# Substitutions in a minibinder against a JAB domain-containing protein

The target is a JAB domain-containing protein from Cyanophyceae.

Target sequence: MLLNHSIVKSELAQDFSPGYLWAGNGIFRSVSRTEFNATIAHSLVTTPGLTKLSPNFELLVPQVPQDKVKGIIDRINQYPNLEQLFYLYWRGAGWEVICPEQECTPTSCISLEQHPEPAAIEIHSHGSMGAFFSSTDNREENGCRISTVIGRSKGQLEIVSRVCAHGLFLDVASDQVYQNINSYCRHVIPF

Starting binder sequence: SEKEVEANRAKLQKLVAKYIKENPEKGVTPEDGEQFVSTFKPDDLLGYAAEVLARVFINTVDAFQ

Predicted structure:
């Protein structure tokens, strides 16, 4: 039923072993990989007498550097009406950006390459549509990674990022992940 | 003490078993209930009333609906 579970003792999770955390404001899932830790709400429900827990994201490696960010933005601007797909791998000493051979339309992008290890970050662009996560994105994001969508609204690039883990999502400020991203994109804020 | 821990564990087991029996549509077996109860640490069983821990169980069951 449960991988591992414990009752929380503080407002921020301290143990990022894979598992569930029981808090006064809900059930949370803690996840960890080389590149980040996250605490993500599974269910929001009140249990009086327990400590409440805050959702949290912590990048454990350097941000994606500005030169890599610029390269991604430049490619997106080359194909302003097509979706584009990027995989980012932390290689111990730096980020590697892979733009795989891909089949792109205004509403989809599909890698034509096989990749033996899951990327820490996947980025896709939305052509002429704004930045948002679709229901298709929700269904396809079943691993443990950072997901970013870069879209466009009235000529302005927009960005939205989240951590996904096993069907759960936590919104993440894109400038926690990408160095100097505000120079290129407006962050999409829900409100 | 270990007596207090085991008394609270026994009380929790009864509360969990009662909930399972009364809510068969939830698809939770008595074995699931026993497994849930067995994972609480002695400190949890000393620090929280069985009714609170039973609420944790109920909320967990509901979360997997």

All structures and binding effects described here are computed predictions, not measurements.

Trial 1. Put simply, changing binder leucine 53 to glycine, asparagine 59 to phenylalanine and phenylalanine 64 to histidine is predicted to make this binder stick far less tightly. No reliable bound arrangement emerges. Binder Asn59 originally hydrogen-bonds to target Thr47, which phenylalanine's ring cannot do, and binder Phe64 lies against target Met1, Leu2 and Tyr20. Glycine may also loosen helix 4. The starting binder remains the working design.

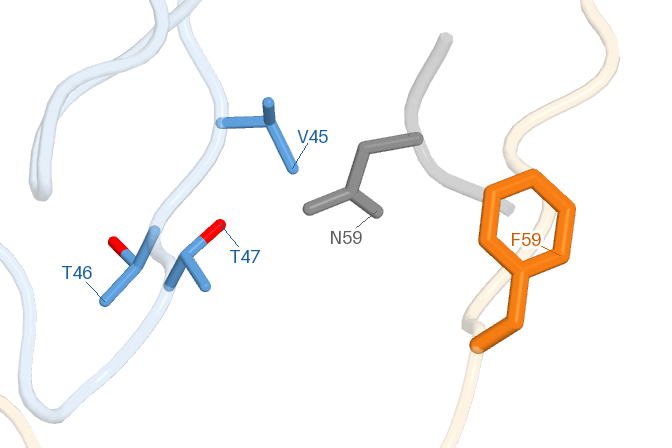
Asparagine 59 to phenylalanine, overlaid on the earlier design's pose near target Val45, Thr46 and Thr47, with the old side chain gray, the new one orange and target residues blue. Throughout, dashed lines are the polar contacts of just the one model drawn; only those that persist from model to model count as bonds in the text.

Trial 2. Changing phenylalanine 36 to glutamine, threonine 39 to serine, valine 52 to serine and asparagine 59 to aspartate in the binder is expected to lower affinity sharply. The model cannot place this variant with confidence. Polar groups replace binder Phe36 and Val52, which cover target Trp22 and Leu50, so lost hydrophobic contact is a plausible cause. None of the substitutions is kept.

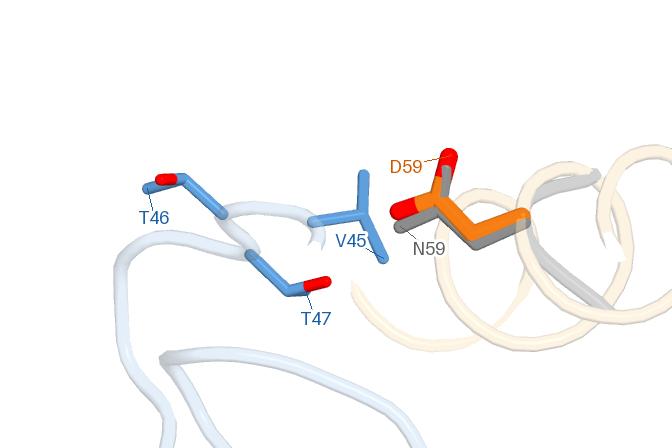
Asparagine 59 to aspartate, overlaid on the earlier design's pose near target Val45, Thr46 and Thr47.

Trial 3. In the modelled complex, the variant with valine 52 to threonine, arginine 55 to threonine and valine 56 to leucine binds far more favorably than the working design. Binder Val56, in helix 4, reaches only target Trp22, whereas the longer leucine spans Ile7, Trp22, Thr47 and Leu50. Both new threonines only graze the target. Better filling of this largely hydrophobic patch probably drives the gain, though leucine is not tested alone. All three substitutions enter the working design.

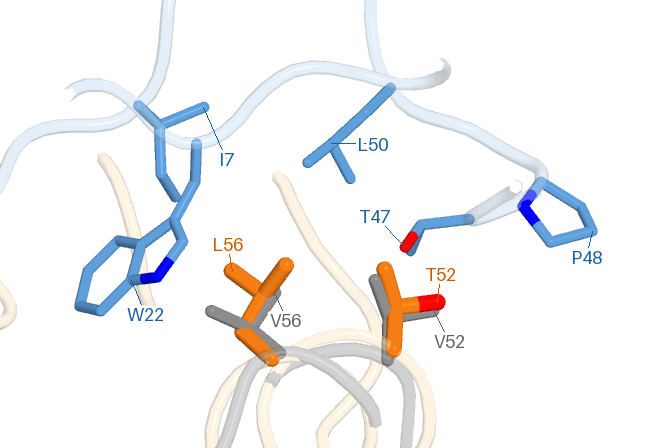
Valine 56 to leucine and valine 52 to threonine, with target Ile7, Trp22, Thr47, Pro48 and Leu50.

Trial 4. When it comes to aspartate 44 to threonine with leucine 56 to valine, predicted binding gets much worse. Binder position 56 shrinks back to touching only target Trp22, and position 44 loses its salt bridge to target Lys9. This supports a role for leucine's reach, although the lost charge may contribute. The working design is unchanged.

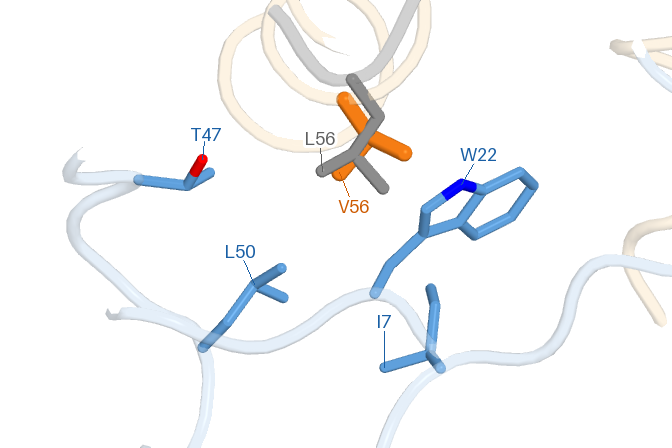
Leucine 56 to valine, with target Ile7, Trp22, Thr47 and Leu50.

Trial 5. Changing phenylalanine 40 to methionine, leucine 56 to methionine, valine 61 to isoleucine and alanine 63 to leucine is predicted to make the binder stick less tightly. Binder Met40 loses the ring's packing against target Ile7 and Trp22, Met56 trades target Thr47 for His5, and Ile61 leaves target Met1. Binder Leu63 gains target Ile27, Ser43 and Val45, apparently without compensating. The set is dropped.

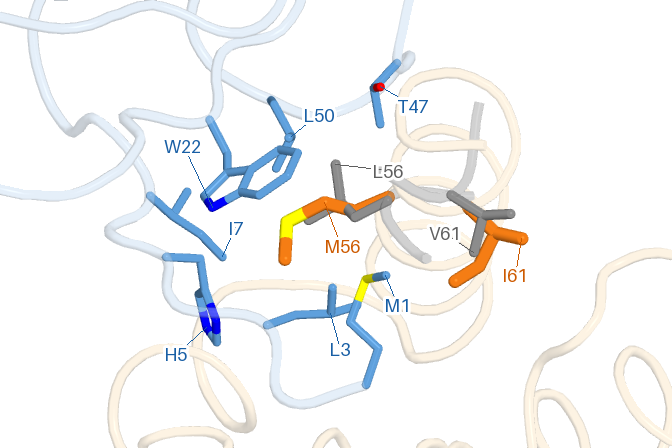
Leucine 56 to methionine and valine 61 to isoleucine, with target Met1, His5, Ile7, Trp22, Thr47 and Leu50.

Trial 6. Changing valine 61 to glycine and phenylalanine 64 to tyrosine is expected to lower affinity. Binder Tyr64 keeps target Tyr20 and His42 and adds a hydrogen bond to His5, while Gly61 gives up target Met1. That loss, or glycine's flexibility within helix 4, may outweigh the new bond. Neither substitution is retained.

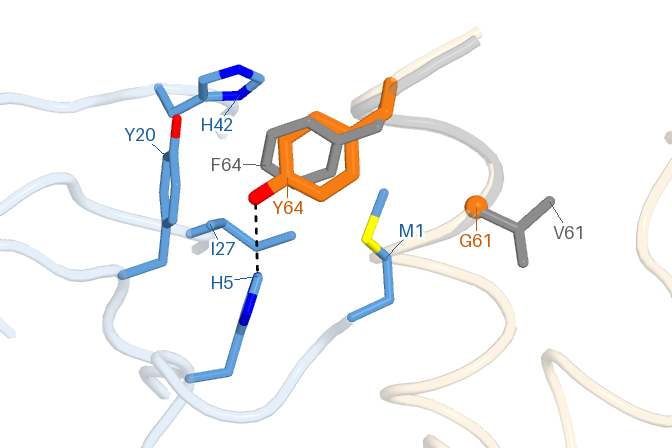
Phenylalanine 64 to tyrosine and valine 61 to glycine, with target Met1, His5, Tyr20 and His42.

Trial 7. In the computed complex, the variant with aspartate 32 to glutamate, threonine 39 to isoleucine and glycine 47 to glutamate binds about as favorably as the working design. Binder Glu47 takes over the salt bridge to target Lys9 from Asp44, which looks like an even exchange. Binder Ile39 rests on target Trp22 as threonine does, and position 32 stays clear of the target. The working design stands.

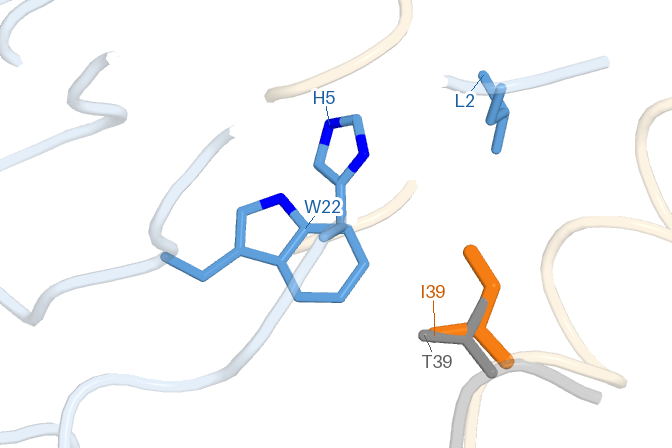
Threonine 39 to isoleucine, with target Leu2, His5 and Trp22.

Trial 8. With phenylalanine 57 to leucine and threonine 60 to isoleucine, predicted binding stays about where it was. Binder Ile60 exchanges threonine's hydrogen bond to target Trp22 for packing against Trp22 and Ile27, so that bond seems replaceable. Neither residue at binder position 57 contacts the target consistently. The pair is not adopted.

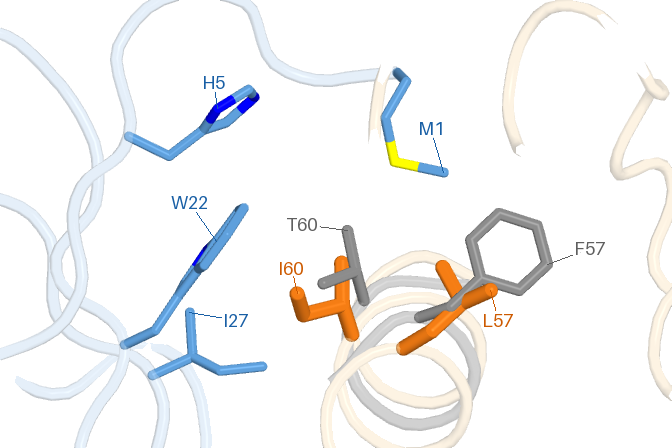
Threonine 60 to isoleucine and phenylalanine 57 to leucine, with target Met1, His5, Trp22 and Ile27.

Trial 9. Put simply, changing phenylalanine 36 to methionine and leucine 53 to tyrosine is predicted to make the binder stick far less tightly. No dependable complex is found. Methionine removes the helix 2 ring that meets target Trp22. Tyrosine may also crowd the binder's fold, since Leu53 only brushes target Ile7. Both are discarded.

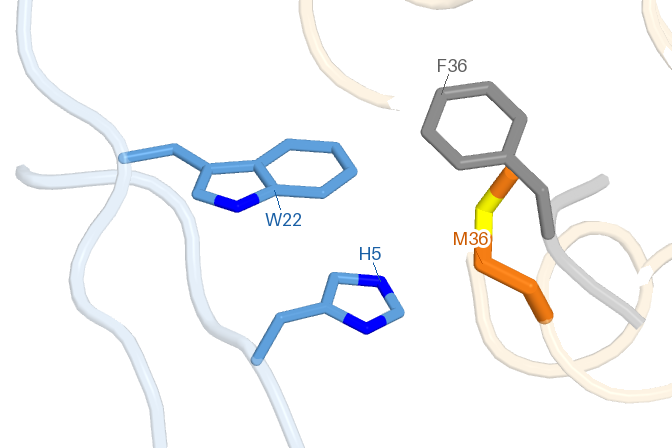
Phenylalanine 36 to methionine, with target His5 and Trp22.

Trial 10. Changing alanine 49 to proline and leucine 56 to proline is expected to lower affinity greatly. The variant's placement on the target is uncertain. Proline lacks the backbone amide hydrogen that a helix needs, so at binder position 56 it probably distorts helix 4 while removing leucine's broad contact. The proline in the loop at 49 cannot be judged separately. Neither is kept.

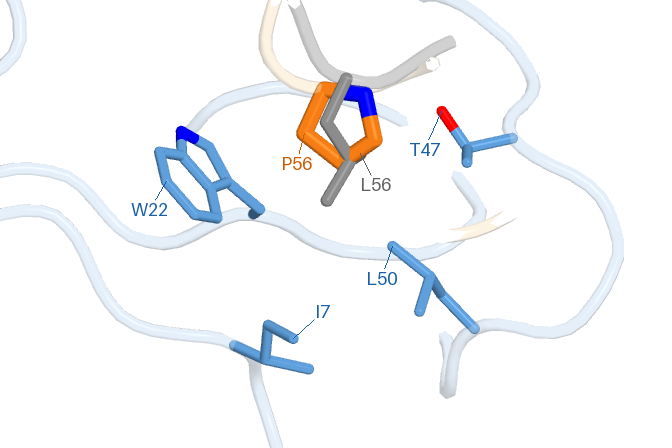
Leucine 56 to proline, with target Ile7, Trp22, Thr47 and Leu50.

Trial 11. In the modelled complex, the variant with phenylalanine 36 to leucine and phenylalanine 57 to methionine binds less favorably than the working design. Binder Leu36 meets target Met1 instead of Trp22, while position 57 still makes no lasting contact. Together with trials 2 and 9, this suggests that Trp22 prefers an aromatic partner at 36, though each variant carries other changes. The working design stays.

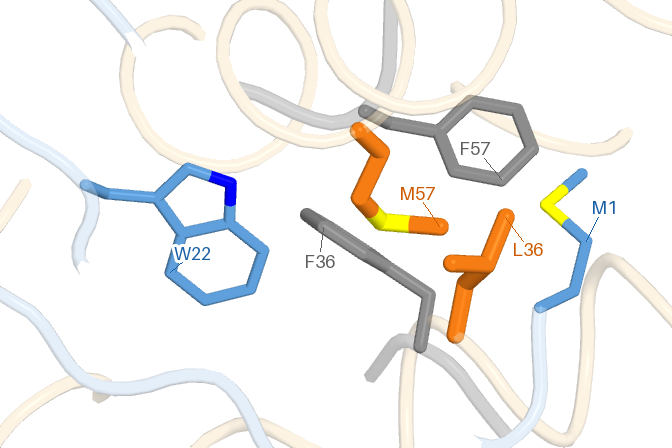
Phenylalanine 36 to leucine and phenylalanine 57 to methionine, with target Met1 and Trp22.

Trial 12. When it comes to aspartate 32 to glutamate, threonine 39 to isoleucine and alanine 54 to valine, predicted binding hardly moves. Binder Ile39 again preserves the contact with target Trp22, Glu32 only skims target Met1 and Leu2, and Val54 stays off the interface. These substitutions are not carried forward.

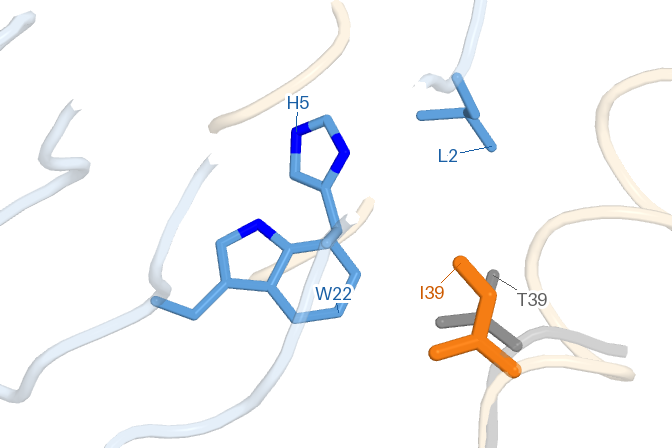
Threonine 39 to isoleucine, with target Leu2, His5 and Trp22.

Trial 13. Changing alanine 54 to leucine, leucine 56 to isoleucine, threonine 60 to phenylalanine and phenylalanine 64 to isoleucine is predicted to make the binder stick less tightly. Binder Ile56 misses target Thr47, and Ile64 loses target Tyr20 and His42. Binder Phe60 settles against target Tyr20 and Trp22, but binder Thr39 and Phe40 lose their packing on Trp22, perhaps displaced by the bulky ring. The variant is set aside.

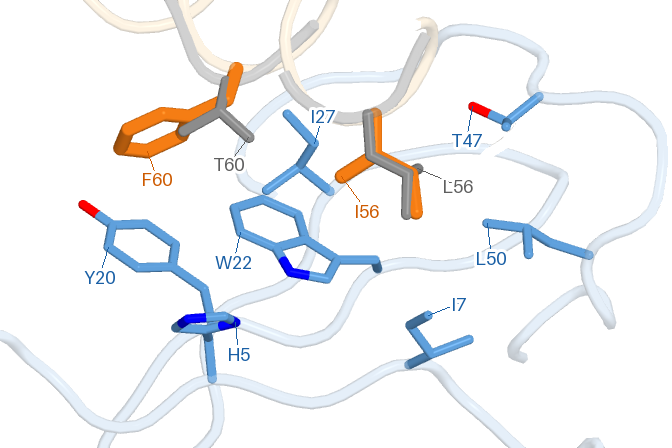
Leucine 56 to isoleucine and threonine 60 to phenylalanine, with target Ile7, Tyr20, Trp22, Thr47 and Leu50.

Trial 14. Changing threonine 39 to isoleucine and phenylalanine 40 to leucine is expected to raise affinity. Binder Ile39 now covers target Leu2 and His5 as well as Trp22, while Leu40 only lightly touches Ile7 and Trp22, where phenylalanine packed. Since Ile39 brings no clear gain in trials 7 and 12, the smaller neighbor may give it room to fit. Both substitutions join the working design.

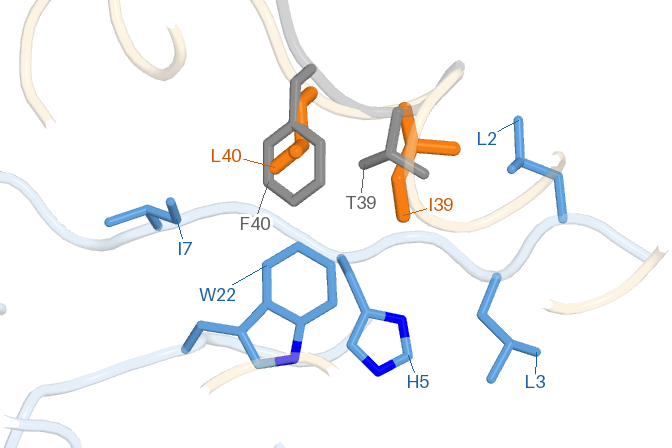
Threonine 39 to isoleucine and phenylalanine 40 to leucine, with target Leu2, His5, Ile7 and Trp22.

Trial 15. In the computed complex, the variant with serine 38 to glycine, alanine 49 to serine, alanine 54 to valine and aspartate 62 to asparagine binds more favorably than the working design. None of these binder positions holds a consistent target contact before or after, so contacts do not explain the gain. All four are carried forward.

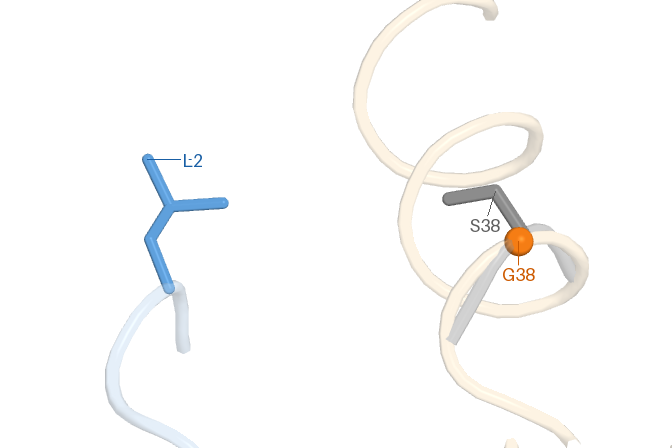
Serine 38 to glycine, with target Leu2.

Trial 16. With leucine 56 to isoleucine, threonine 60 to phenylalanine and phenylalanine 64 to isoleucine, predicted binding gets much worse. As in trial 13, binder Ile56 misses target Thr47 and Ile64 leaves the interface. Binder Phe60 meets target His5, Tyr20 and Ile27 instead of Trp22, and binder Asn59 loses its hydrogen bond to the backbone of target Thr46. Helix 4 seems to fit less well overall, and the set is dropped.

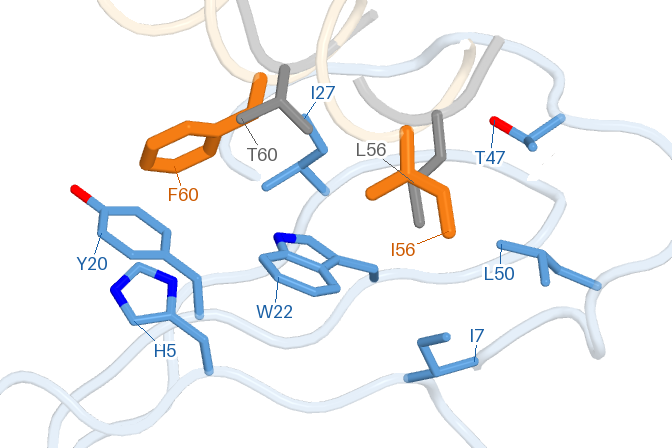
Leucine 56 to isoleucine and threonine 60 to phenylalanine, with target His5, Ile7, Tyr20, Trp22, Ile27 and Thr47.

The best design is that of trial 15, which includes the substitutions from trials 3 and 14. It is predicted to bind far better than the starting binder, with a confidently modelled interface.

Final binder sequence: SEKEVEANRAKLQKLVAKYIKENPEKGVTPEDGEQFVGILKPDDLLGYSAETLVTLFINTVNAFQ

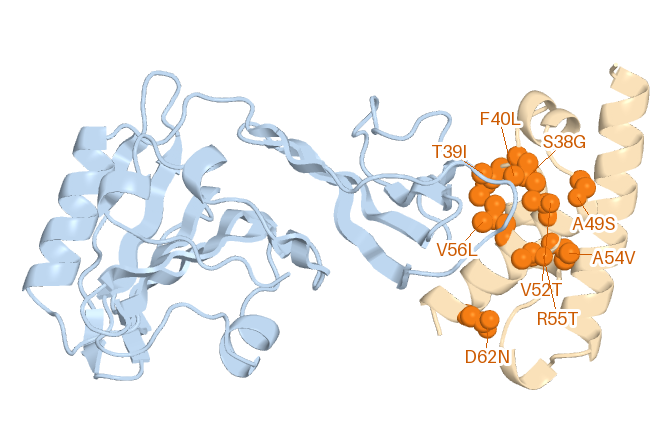
The whole final complex, with the target pale blue, the binder pale orange and side chains that differ from the start as orange spheres.

The predictions favor hydrophobic coverage of target Trp22 and the neighboring Ile7 and Leu50. On the binder, that means leucine at 56 to span the patch, phenylalanine at 36 against Trp22, and isoleucine at 39, paired with leucine at 40, against His5 and Trp22. Binder Asp44 and Tyr48 lie against target Ile7, with Tyr48 also covering Gly49 and Leu50. Along helix 4, the favored design has asparagine at 59 for hydrogen bonds to target Thr46 and Thr47, a modest side chain such as threonine or isoleucine at 60 beside Trp22, and phenylalanine at 64 against Tyr20 and His42.

The predictions disfavor variants that replace Phe36 or Leu56, pair a bulky ring at 60 with loss of the ring at 64, or put glycine or proline into helix 4. Because every trial combines substitutions, these preferences for individual positions remain inferences.